# Designing a nanobody against RidA from Amycolatopsis australiensis

A single tryptophan sits in a helix of this target, flanked by small and polar residues that offer a binder a mixed chemical surface. The protein is the enamine deaminase RidA from Amycolatopsis australiensis, a member of the YjgF/YER057c/UK114 family, and the binder is a 119-residue nanobody.

Target sequence: MVTIERQNPPGLHTPPGYHHVTTTTARRTVYLAGQCPLSPAGEVVAGGLARQVAQVASNTAAALAAAGATPADVVRTVIYVVTTERETLSEVWAQLTTSEIAEAFTSASTLLGVAQLGYPGQLVELEVTAALD

Starting nanobody: QVQLVESGGGLVQAGGSLRLSCAASGSIGNILNMGWYRQAPGKQRELVATILSPGFKFYADSVKGRFTISRDNAKNTVYLQMNSLKPEDTAVYYCRHQGYDGSKFLGYWGQGTQVTVSS

Predicted structure:
Amino acid sequence: MVTIERQNPPGLHTPPGYHHVTTTTARRTVYLAGQCPLSPAGEVVAGGLARQVAQVASNTAAALAAAGATPADVVRTVIYVVTTERETLSEVWAQLTTSEIAEAFTSASTLLGVAQLGYPGQLVELEVTAALD
Amino acid sequence: QVQLVESGGGLVQAGGSLRLSCAASGSIGNILNMGWYRQAPGKQRELVATILSPGFKFYADSVKGRFTISRDNAKNTVYLQMNSLKPEDTAVYYCRHQGYDGSKFLGYWGQGTQVTVSS
């Protein structure tokens, strides 16, 4: 039995969906590579940021499934968005929290604006860690 | 258990406005998001807008600039203000609520409210 506990301790603010602390006693740690908005053919998908976020969510779901994990098993996320605008960060967060991997974002999560990501035209990347027994 | 009841749909001419409401009742636990989806005849249900908090909202590209999502925490109610309506907005609009109910991550749907936009 894997125990993953999500806590918002007294004295810390109420977060918009994530938890301040995620704790696990699981024996196996699954590290996904940073998930990028590439199609299976290796192209950054067209259609702008919202389309890229959808692709990253789909790619993350597939990578989790390949490891035998589900979004419920996720203990940590880091979201990288190419932007200088706070409103863009909030839009990406809101989209991810309604995606097919929405439960992953109840874990300990970090949302960042960055200057660039690795693939030409890439606007978003998702780093995920999961715990399994 | 959460019950969601939508209201505010109806028939309106293109260019008009409607305001949808979704009242949540029951065991309202640790809510991740509240939002609106729509389904037009012969099409898949699509996300229209979602809100986690006043600073964290998302809109589908097709409605951005025309629709505004908001919530009233005291009434456990989420709203969708729909302005500059187009015939393409004709659909059944569903409220959705996701979060933890105890240890389980669950989603709840309302029954839907019809919005019809005539040309």

All structures and binding changes here are computed predictions, with none observed experimentally. Numbering runs sequentially along each chain and follows no antibody scheme. Every substitution is in the binder, and each trial is compared with the parent, meaning the best design so far.

## CDR2 and its neighbor CDR1

Trial 1 is F58Y, which presumably makes the binder inferior to its parent. The substitution adds a hydroxyl to an aromatic ring in CDR2. The model cannot place either the starting nanobody or this variant reliably on the target, so there are no contacts to explain the difference.

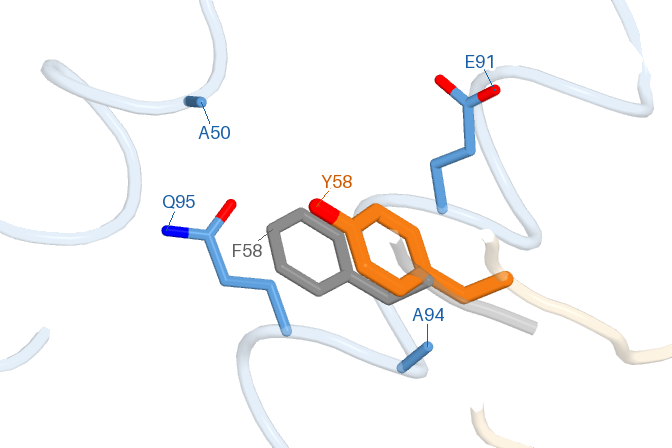
F58Y near the target's Ala50, Glu91, Ala94 and Gln95, with the old side chain in gray, the new one in orange and target residues in blue. Dashes in these pictures mark polar contacts in a single prediction; the description keeps to bonds found in a majority of the models.

Trial 2 combines L32T, L52N, K57R and F58Q, and as I read the prediction, it is a loss for binding. Three hydrophobic side chains across CDR1 and CDR2 turn polar, while position 57 keeps its positive charge. Less hydrophobic surface to bury could be the problem, but the placement remains uncertain and no single substitution can be blamed.

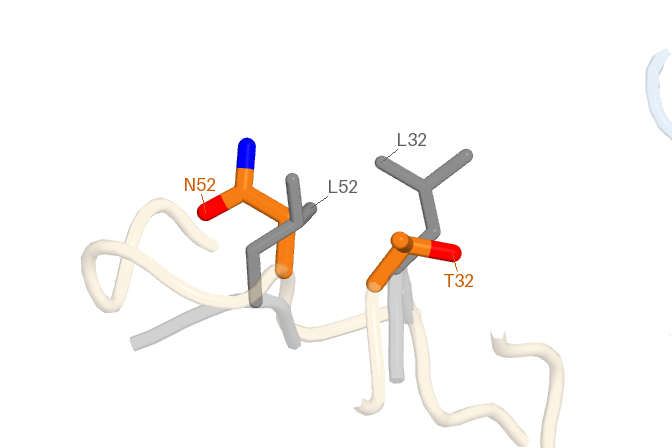
L32T and L52N, with the old binder laid onto the new pose and no target residue close enough to draw.

In trial 3, the P54D change is predicted to hurt binding. It replaces a rigid CDR2 proline with a more flexible, negatively charged residue. With no dependable binding mode before or after, the cause stays open.

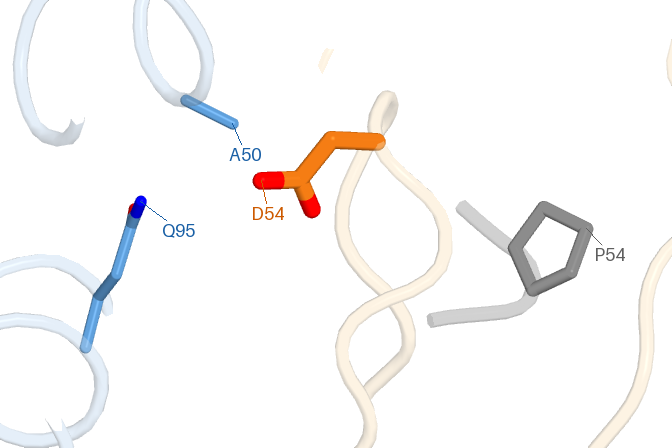
P54D near the target's Ala50 and Gln95, with the old binder laid onto the new pose.

Trial 4 brings N30R, L52K, S53K and F56S, and the variant's modelled binding trails the parent's. It gains three positive charges and gives up a leucine and an aromatic ring in CDR2. Again the nanobody finds no definite position, and the effects cannot be separated.

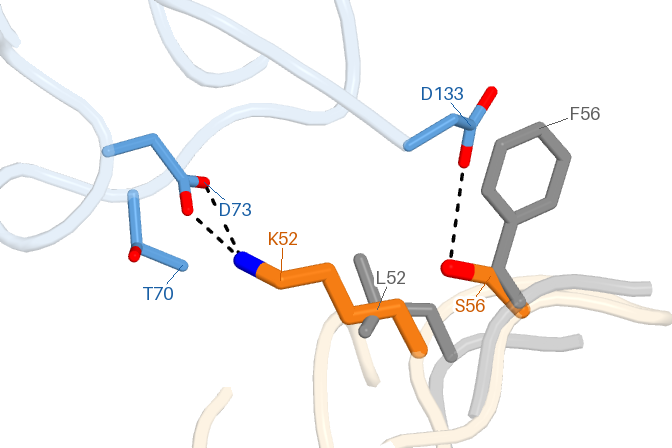
L52K and F56S near the target's Thr70, Asp73 and Asp133, with the old binder laid onto the new pose.

Trial 5 tests F58L, and the computed result is a gain over the parent. The nanobody now has a credible pose, with Leu58 resting against the target's Glu91, Ala94 and Gln95. These lie on one face of a helix, where the small alanine leaves room between two longer side chains. Leucine plausibly fits that space better than a flat ring does. F58L is carried forward.

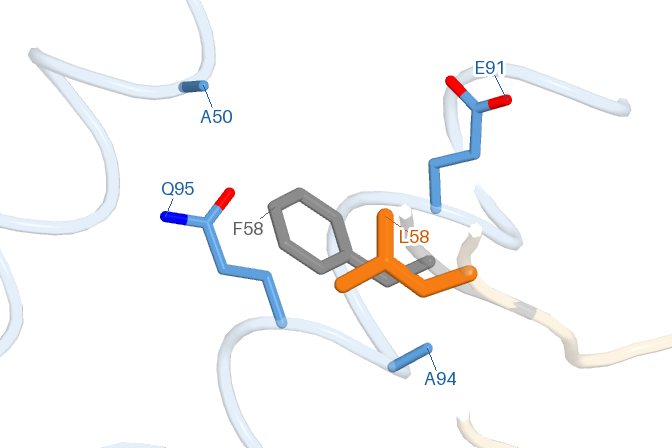
F58L with the target's Ala50, Glu91, Ala94 and Gln95.

## The CDR3 tip and the CDR2 turn

Trial 6 is Y100L, which is expected to leave the binder far inferior to its parent. In CDR3, Tyr100 hydrogen-bonds to the target's Arg6 and Glu103 and lies against Glu103 and Thr106. Leucine has no polar group on its side chain, and the variant loses its defined pose. This parent seems to depend on what the tyrosine provides.

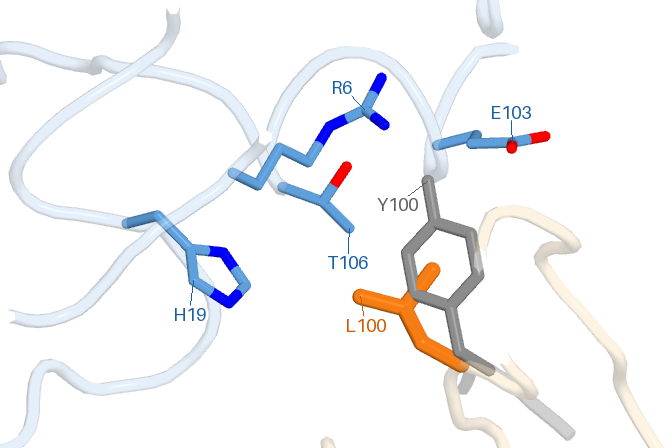
Y100L with the target's Arg6, His19, Glu103 and Thr106.

Trial 7 is G55T, and I read it as a predicted gain for binding. Gly55 only grazes the target's Ser90, whereas Thr55 makes a backbone hydrogen bond to it. Since the bond uses the main chain, threonine may act by restricting the shape of the turn.

CDR1 adjusts too. The binder's Asn33 gains a hydrogen bond to the target's Thr97, its Asn30 loses one to the target's His19, and its Leu32 leaves the target's Thr97 and Ala102. G55T joins the parent.

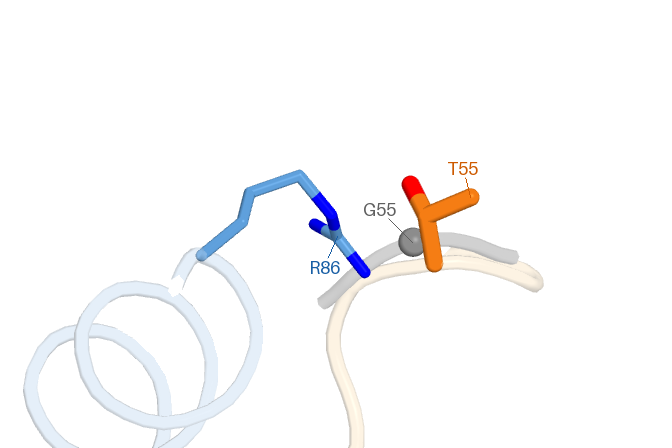
G55T with the target's Arg86.

Trial 8 tries Y100L on this new parent, and the change is predicted to help binding. Here Tyr100 hydrogen-bonds to the target's Glu103 and Thr106, and its bond to Arg6 is already absent. Leu100 gives up the hydrogen bonds but stays against Thr106. Meanwhile, the binder's Leu32 returns to the target's Thr97 and Ala102, and its Asn33 loses the bond gained in trial 7.

Only G55T separates the parents of trials 6 and 8, so the same substitution has opposite effects depending on a residue in another loop. My inference is that a better anchored CDR2 makes the tyrosine's polar contacts dispensable. Y100L is kept.

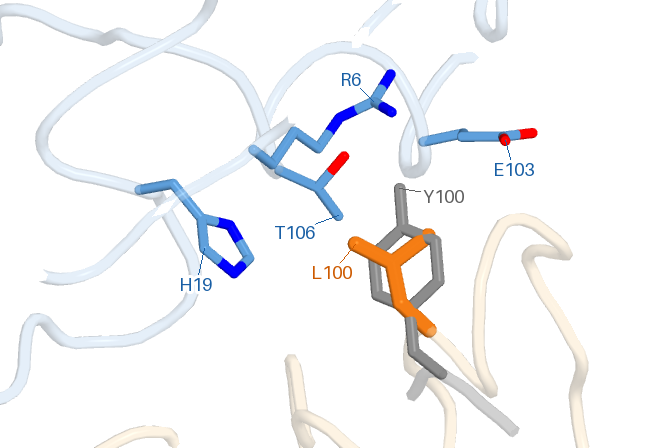
Y100L in the Thr55 background, with the target's Arg6, His19, Glu103 and Thr106.

## The helix face around Ala94

In trial 9, modelled binding by the L58Y variant falls short of the parent's. Tyr58 touches the same target residues as leucine: Glu91, Ala94 and Gln95. The binder even adds contacts, from its Leu47 to the target's Thr98 and from its Thr50 to the target's Ala94. The contacts alone don't explain the loss, though it agrees with the earlier hint that a ring fits less well here.

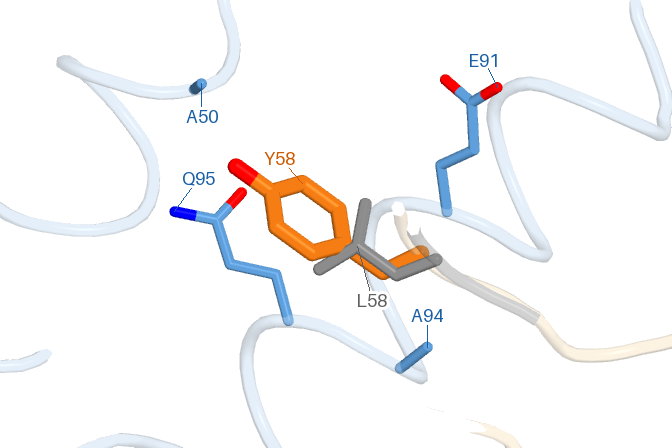
L58Y with the target's Ala50, Glu91, Ala94 and Gln95.

Trial 10 tests N33D, F56R, L58N and Q98R together, and the computed result is a large loss relative to the parent. Before the substitutions, the binder's Asn33 hydrogen-bonds to the backbone of the target's Thr97, and its Phe56 nestles against the target's Pro16, Ser90 and Trp93. Its Leu58 covers the Ala94 patch, and its Gln98 just brushes the target's Thr97 and Thr98.

The variant cannot be placed with confidence. Aspartate lacks asparagine's side-chain hydrogen-bond donor, and arginine and asparagine are poor stand-ins for hydrophobic packing. Any of the four substitutions could contribute.

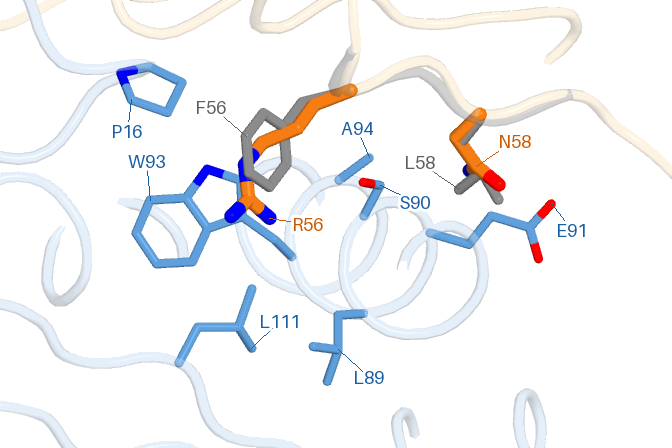
F56R and L58N laid onto the earlier design's pose, near the target's Pro16, Ser90, Glu91, Trp93 and Ala94.

## The Ala102 and Ala94 patches

Trial 11 is F105Y, which presumably leaves the binder on par with its parent. Both CDR3 rings lie against the target's Ala102, Glu103 and Thr106, and the added hydroxyl finds no hydrogen-bond partner on the target. The binder's Asn33 regains a bond to the target's Thr97, while its Leu32 lets go of the target's Thr97, Ala102 and Thr106. These shifts may roughly cancel. The parent keeps Phe105.

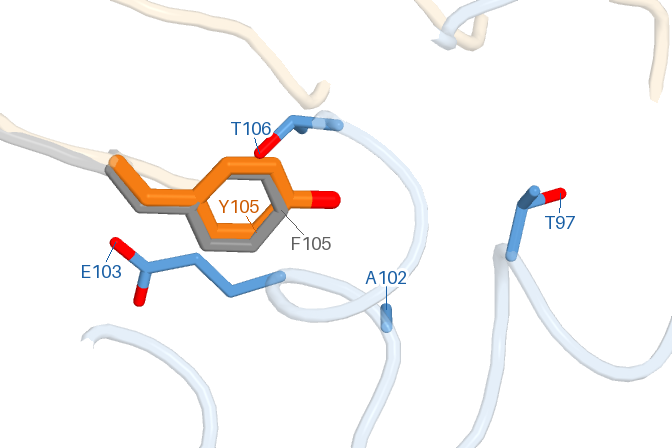
F105Y with the target's Thr97, Ala102, Glu103 and Thr106.

Trial 12 is L58V, which I read as a large predicted loss for binding. Leucine spans the target's Glu91, Ala94 and Gln95, but with valine the whole pose becomes uncertain. Valine is a carbon shorter and branches next to the backbone, so it probably cannot reach the helix in the same way. Being hydrophobic is apparently not enough at this position.

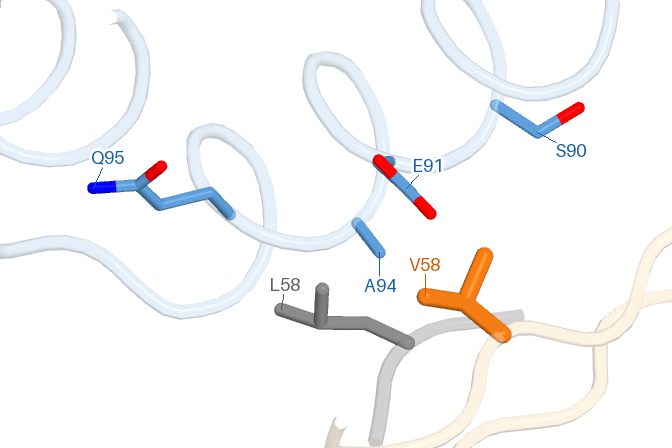
L58V with the target's Ser90, Glu91, Ala94 and Gln95.

In trial 13, the F105G change is predicted to hurt binding badly. It removes the ring that covers the target's Ala102, Glu103 and Thr106, and no reliable pose remains. Glycine may also loosen CDR3. Alongside the neutral tyrosine result, this suggests that the ring matters much more than whether it carries a hydroxyl.

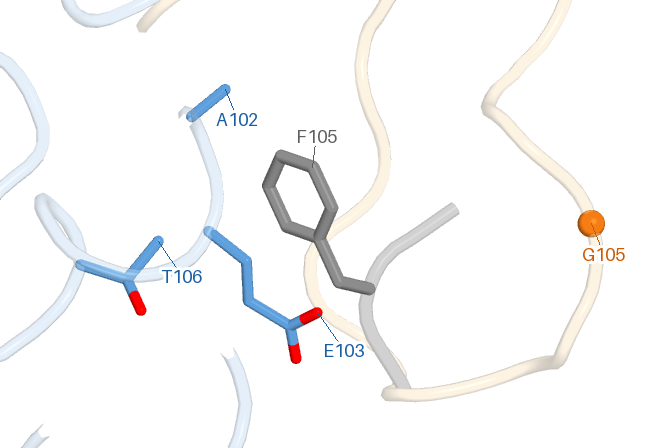
F105G laid onto the earlier design's pose, with the target's Ala102, Glu103 and Thr106.

## Across the three loops

Trial 14 combines L32I, P54D, T55K and F105Y, and the variant's modelled binding surpasses the parent's. The binder's Leu32 touches the target's Gly17, Thr97, Ala102 and Thr106, while Ile32 keeps only Gly17. Position 54 has no lasting target contact as either proline or aspartate. Lys55 preserves the backbone hydrogen bond to the target's Ser90, and Tyr105 covers the same patch as phenylalanine. The binder's Asn33 gains a bond to the target's Thr97, and its Leu52 loses touch with the target's Trp93.

These contacts don't clearly account for the gain. F105Y alone is predicted to be neutral on this parent and P54D unfavorable in the starting design, so the benefit may come from the other two substitutions or from the combination. All four are carried forward.

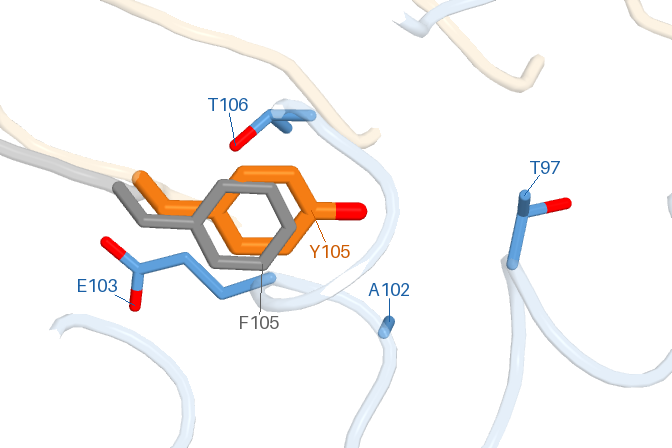
F105Y, as part of the combined variant, with the target's Thr97, Ala102, Glu103 and Thr106.

Trial 15 tests I32L, L58F, Q98R and Y105F, and the computed result is a large loss relative to the parent. In the parent, Ile32 meets the target's Gly17, Leu58 and Tyr105 cover their helical patches, and Gln98 skims the target's Thr97 and Thr98. The variant has no trustworthy pose.

Leu32 and Phe105 both appear in earlier well-placed parents, which makes the other two substitutions likelier suspects. L58F undoes the change from trial 5, and Q98R puts a long, charged side chain at the interface, as it does in trial 10. Neither is isolated here.

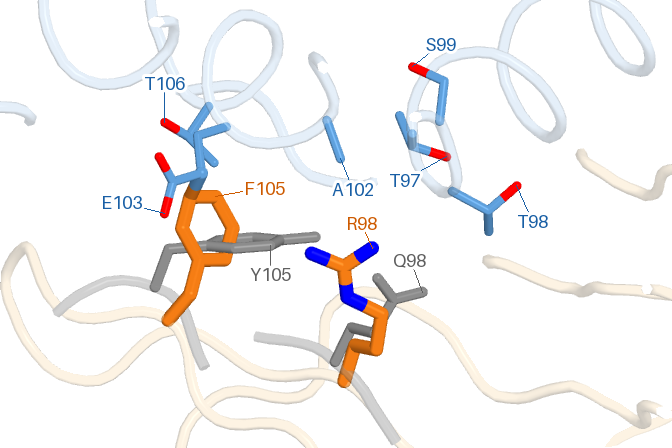
Y105F and Q98R with the target's Thr97, Thr98, Ala102, Glu103 and Thr106.

## The CDR2 leucines

Trial 16 is L52I, which presumably makes the binder inferior to its parent. Leu52 sits among the target's Pro16, Ala94 and Thr97. Isoleucine keeps Pro16 and Thr97 but loses Ala94, and a new contact from the binder's Asn33 to the target's Thr98 apparently does not compensate. The two side chains are isomers, so the position of the branch is the likely issue.

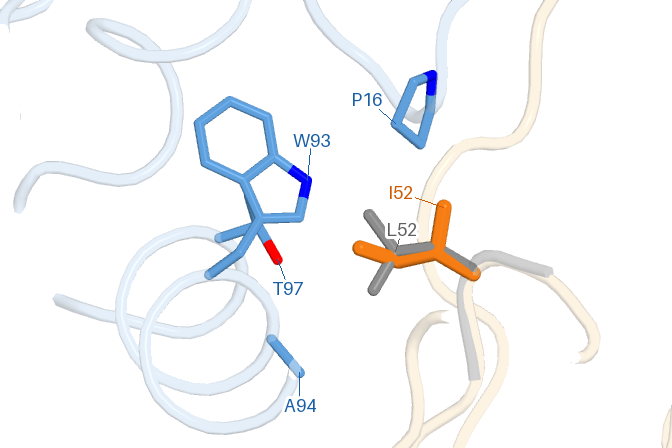
L52I with the target's Pro16, Trp93, Ala94 and Thr97.

Trial 17 is L58M, and as I read the model, it is a loss for binding. Of leucine's target partners, methionine retains Gln95 and loses Glu91 and Ala94. Its flexible, unbranched chain probably covers the helix face less well than leucine's forked end. Leu58 stays.

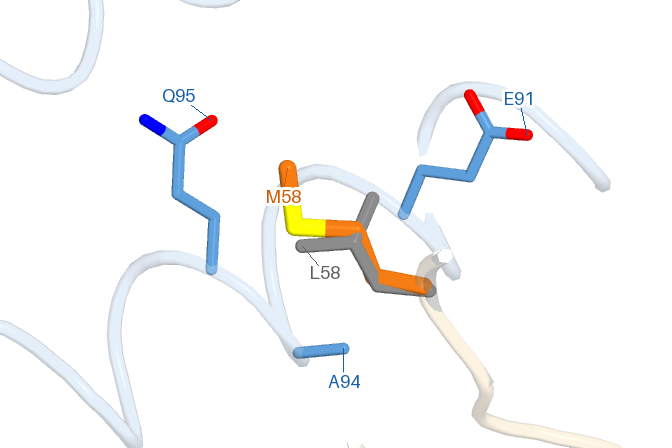
L58M with the target's Glu91, Ala94 and Gln95.

## The whole interface

The best design is the one from trial 14, carrying L32I, P54D, G55K, F58L, Y100L and F105Y relative to the start. It is predicted to bind far better than the starting nanobody, and its interface is modelled with confidence.

Final nanobody: QVQLVESGGGLVQAGGSLRLSCAASGSIGNIINMGWYRQAPGKQRELVATILSDKFKLYADSVKGRFTISRDNAKNTVYLQMNSLKPEDTAVYYCRHQGLDGSKYLGYWGQGTQVTVSS

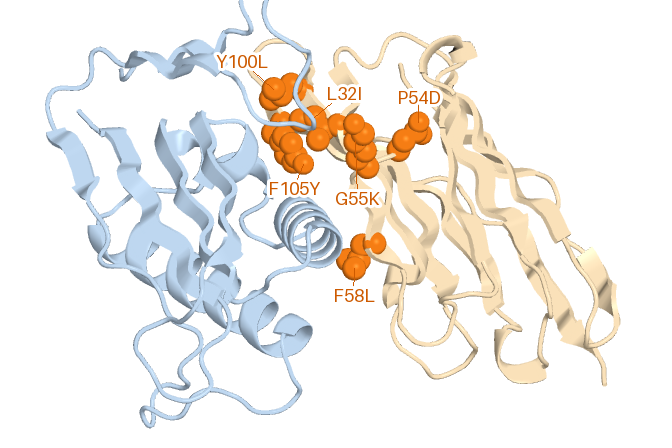
The final complex, with the target in pale blue, the binder in pale orange and the side chains that differ from the start as orange spheres.

The predictions favor a binder that lays well-shaped hydrophobic side chains along the target's helical surface from Ser90 to Thr106. Binder position 58, over the target's Glu91, Ala94 and Gln95, prefers leucine to phenylalanine, tyrosine, methionine and especially valine. Position 52 prefers leucine to isoleucine against the target's Pro16, Ala94 and Thr97. Position 105 favors an aromatic ring, either phenylalanine or tyrosine, over the target's Ala102, Glu103 and Thr106. The binder's Phe56 meets the target's Pro16, Ser90 and Trp93 and looks worth keeping, although it is never changed alone.

Polar contacts complete the modelled interface. The binder's Asn33 hydrogen-bonds to the target's Thr97, its framework Lys64 forms a salt bridge with the target's Glu91, and its position 55 makes a backbone bond to the target's Ser90 as either threonine or lysine. Leucine at binder position 100, against the target's Thr106, is favored only once Gly55 has been replaced.

The predictions argue most strongly against shortening the binder's Leu58 or stripping the ring from position 105. More tentatively, they disfavor polar replacements for the hydrophobic CDR2 residues and arginine at binder position 98, which are tested only in combinations.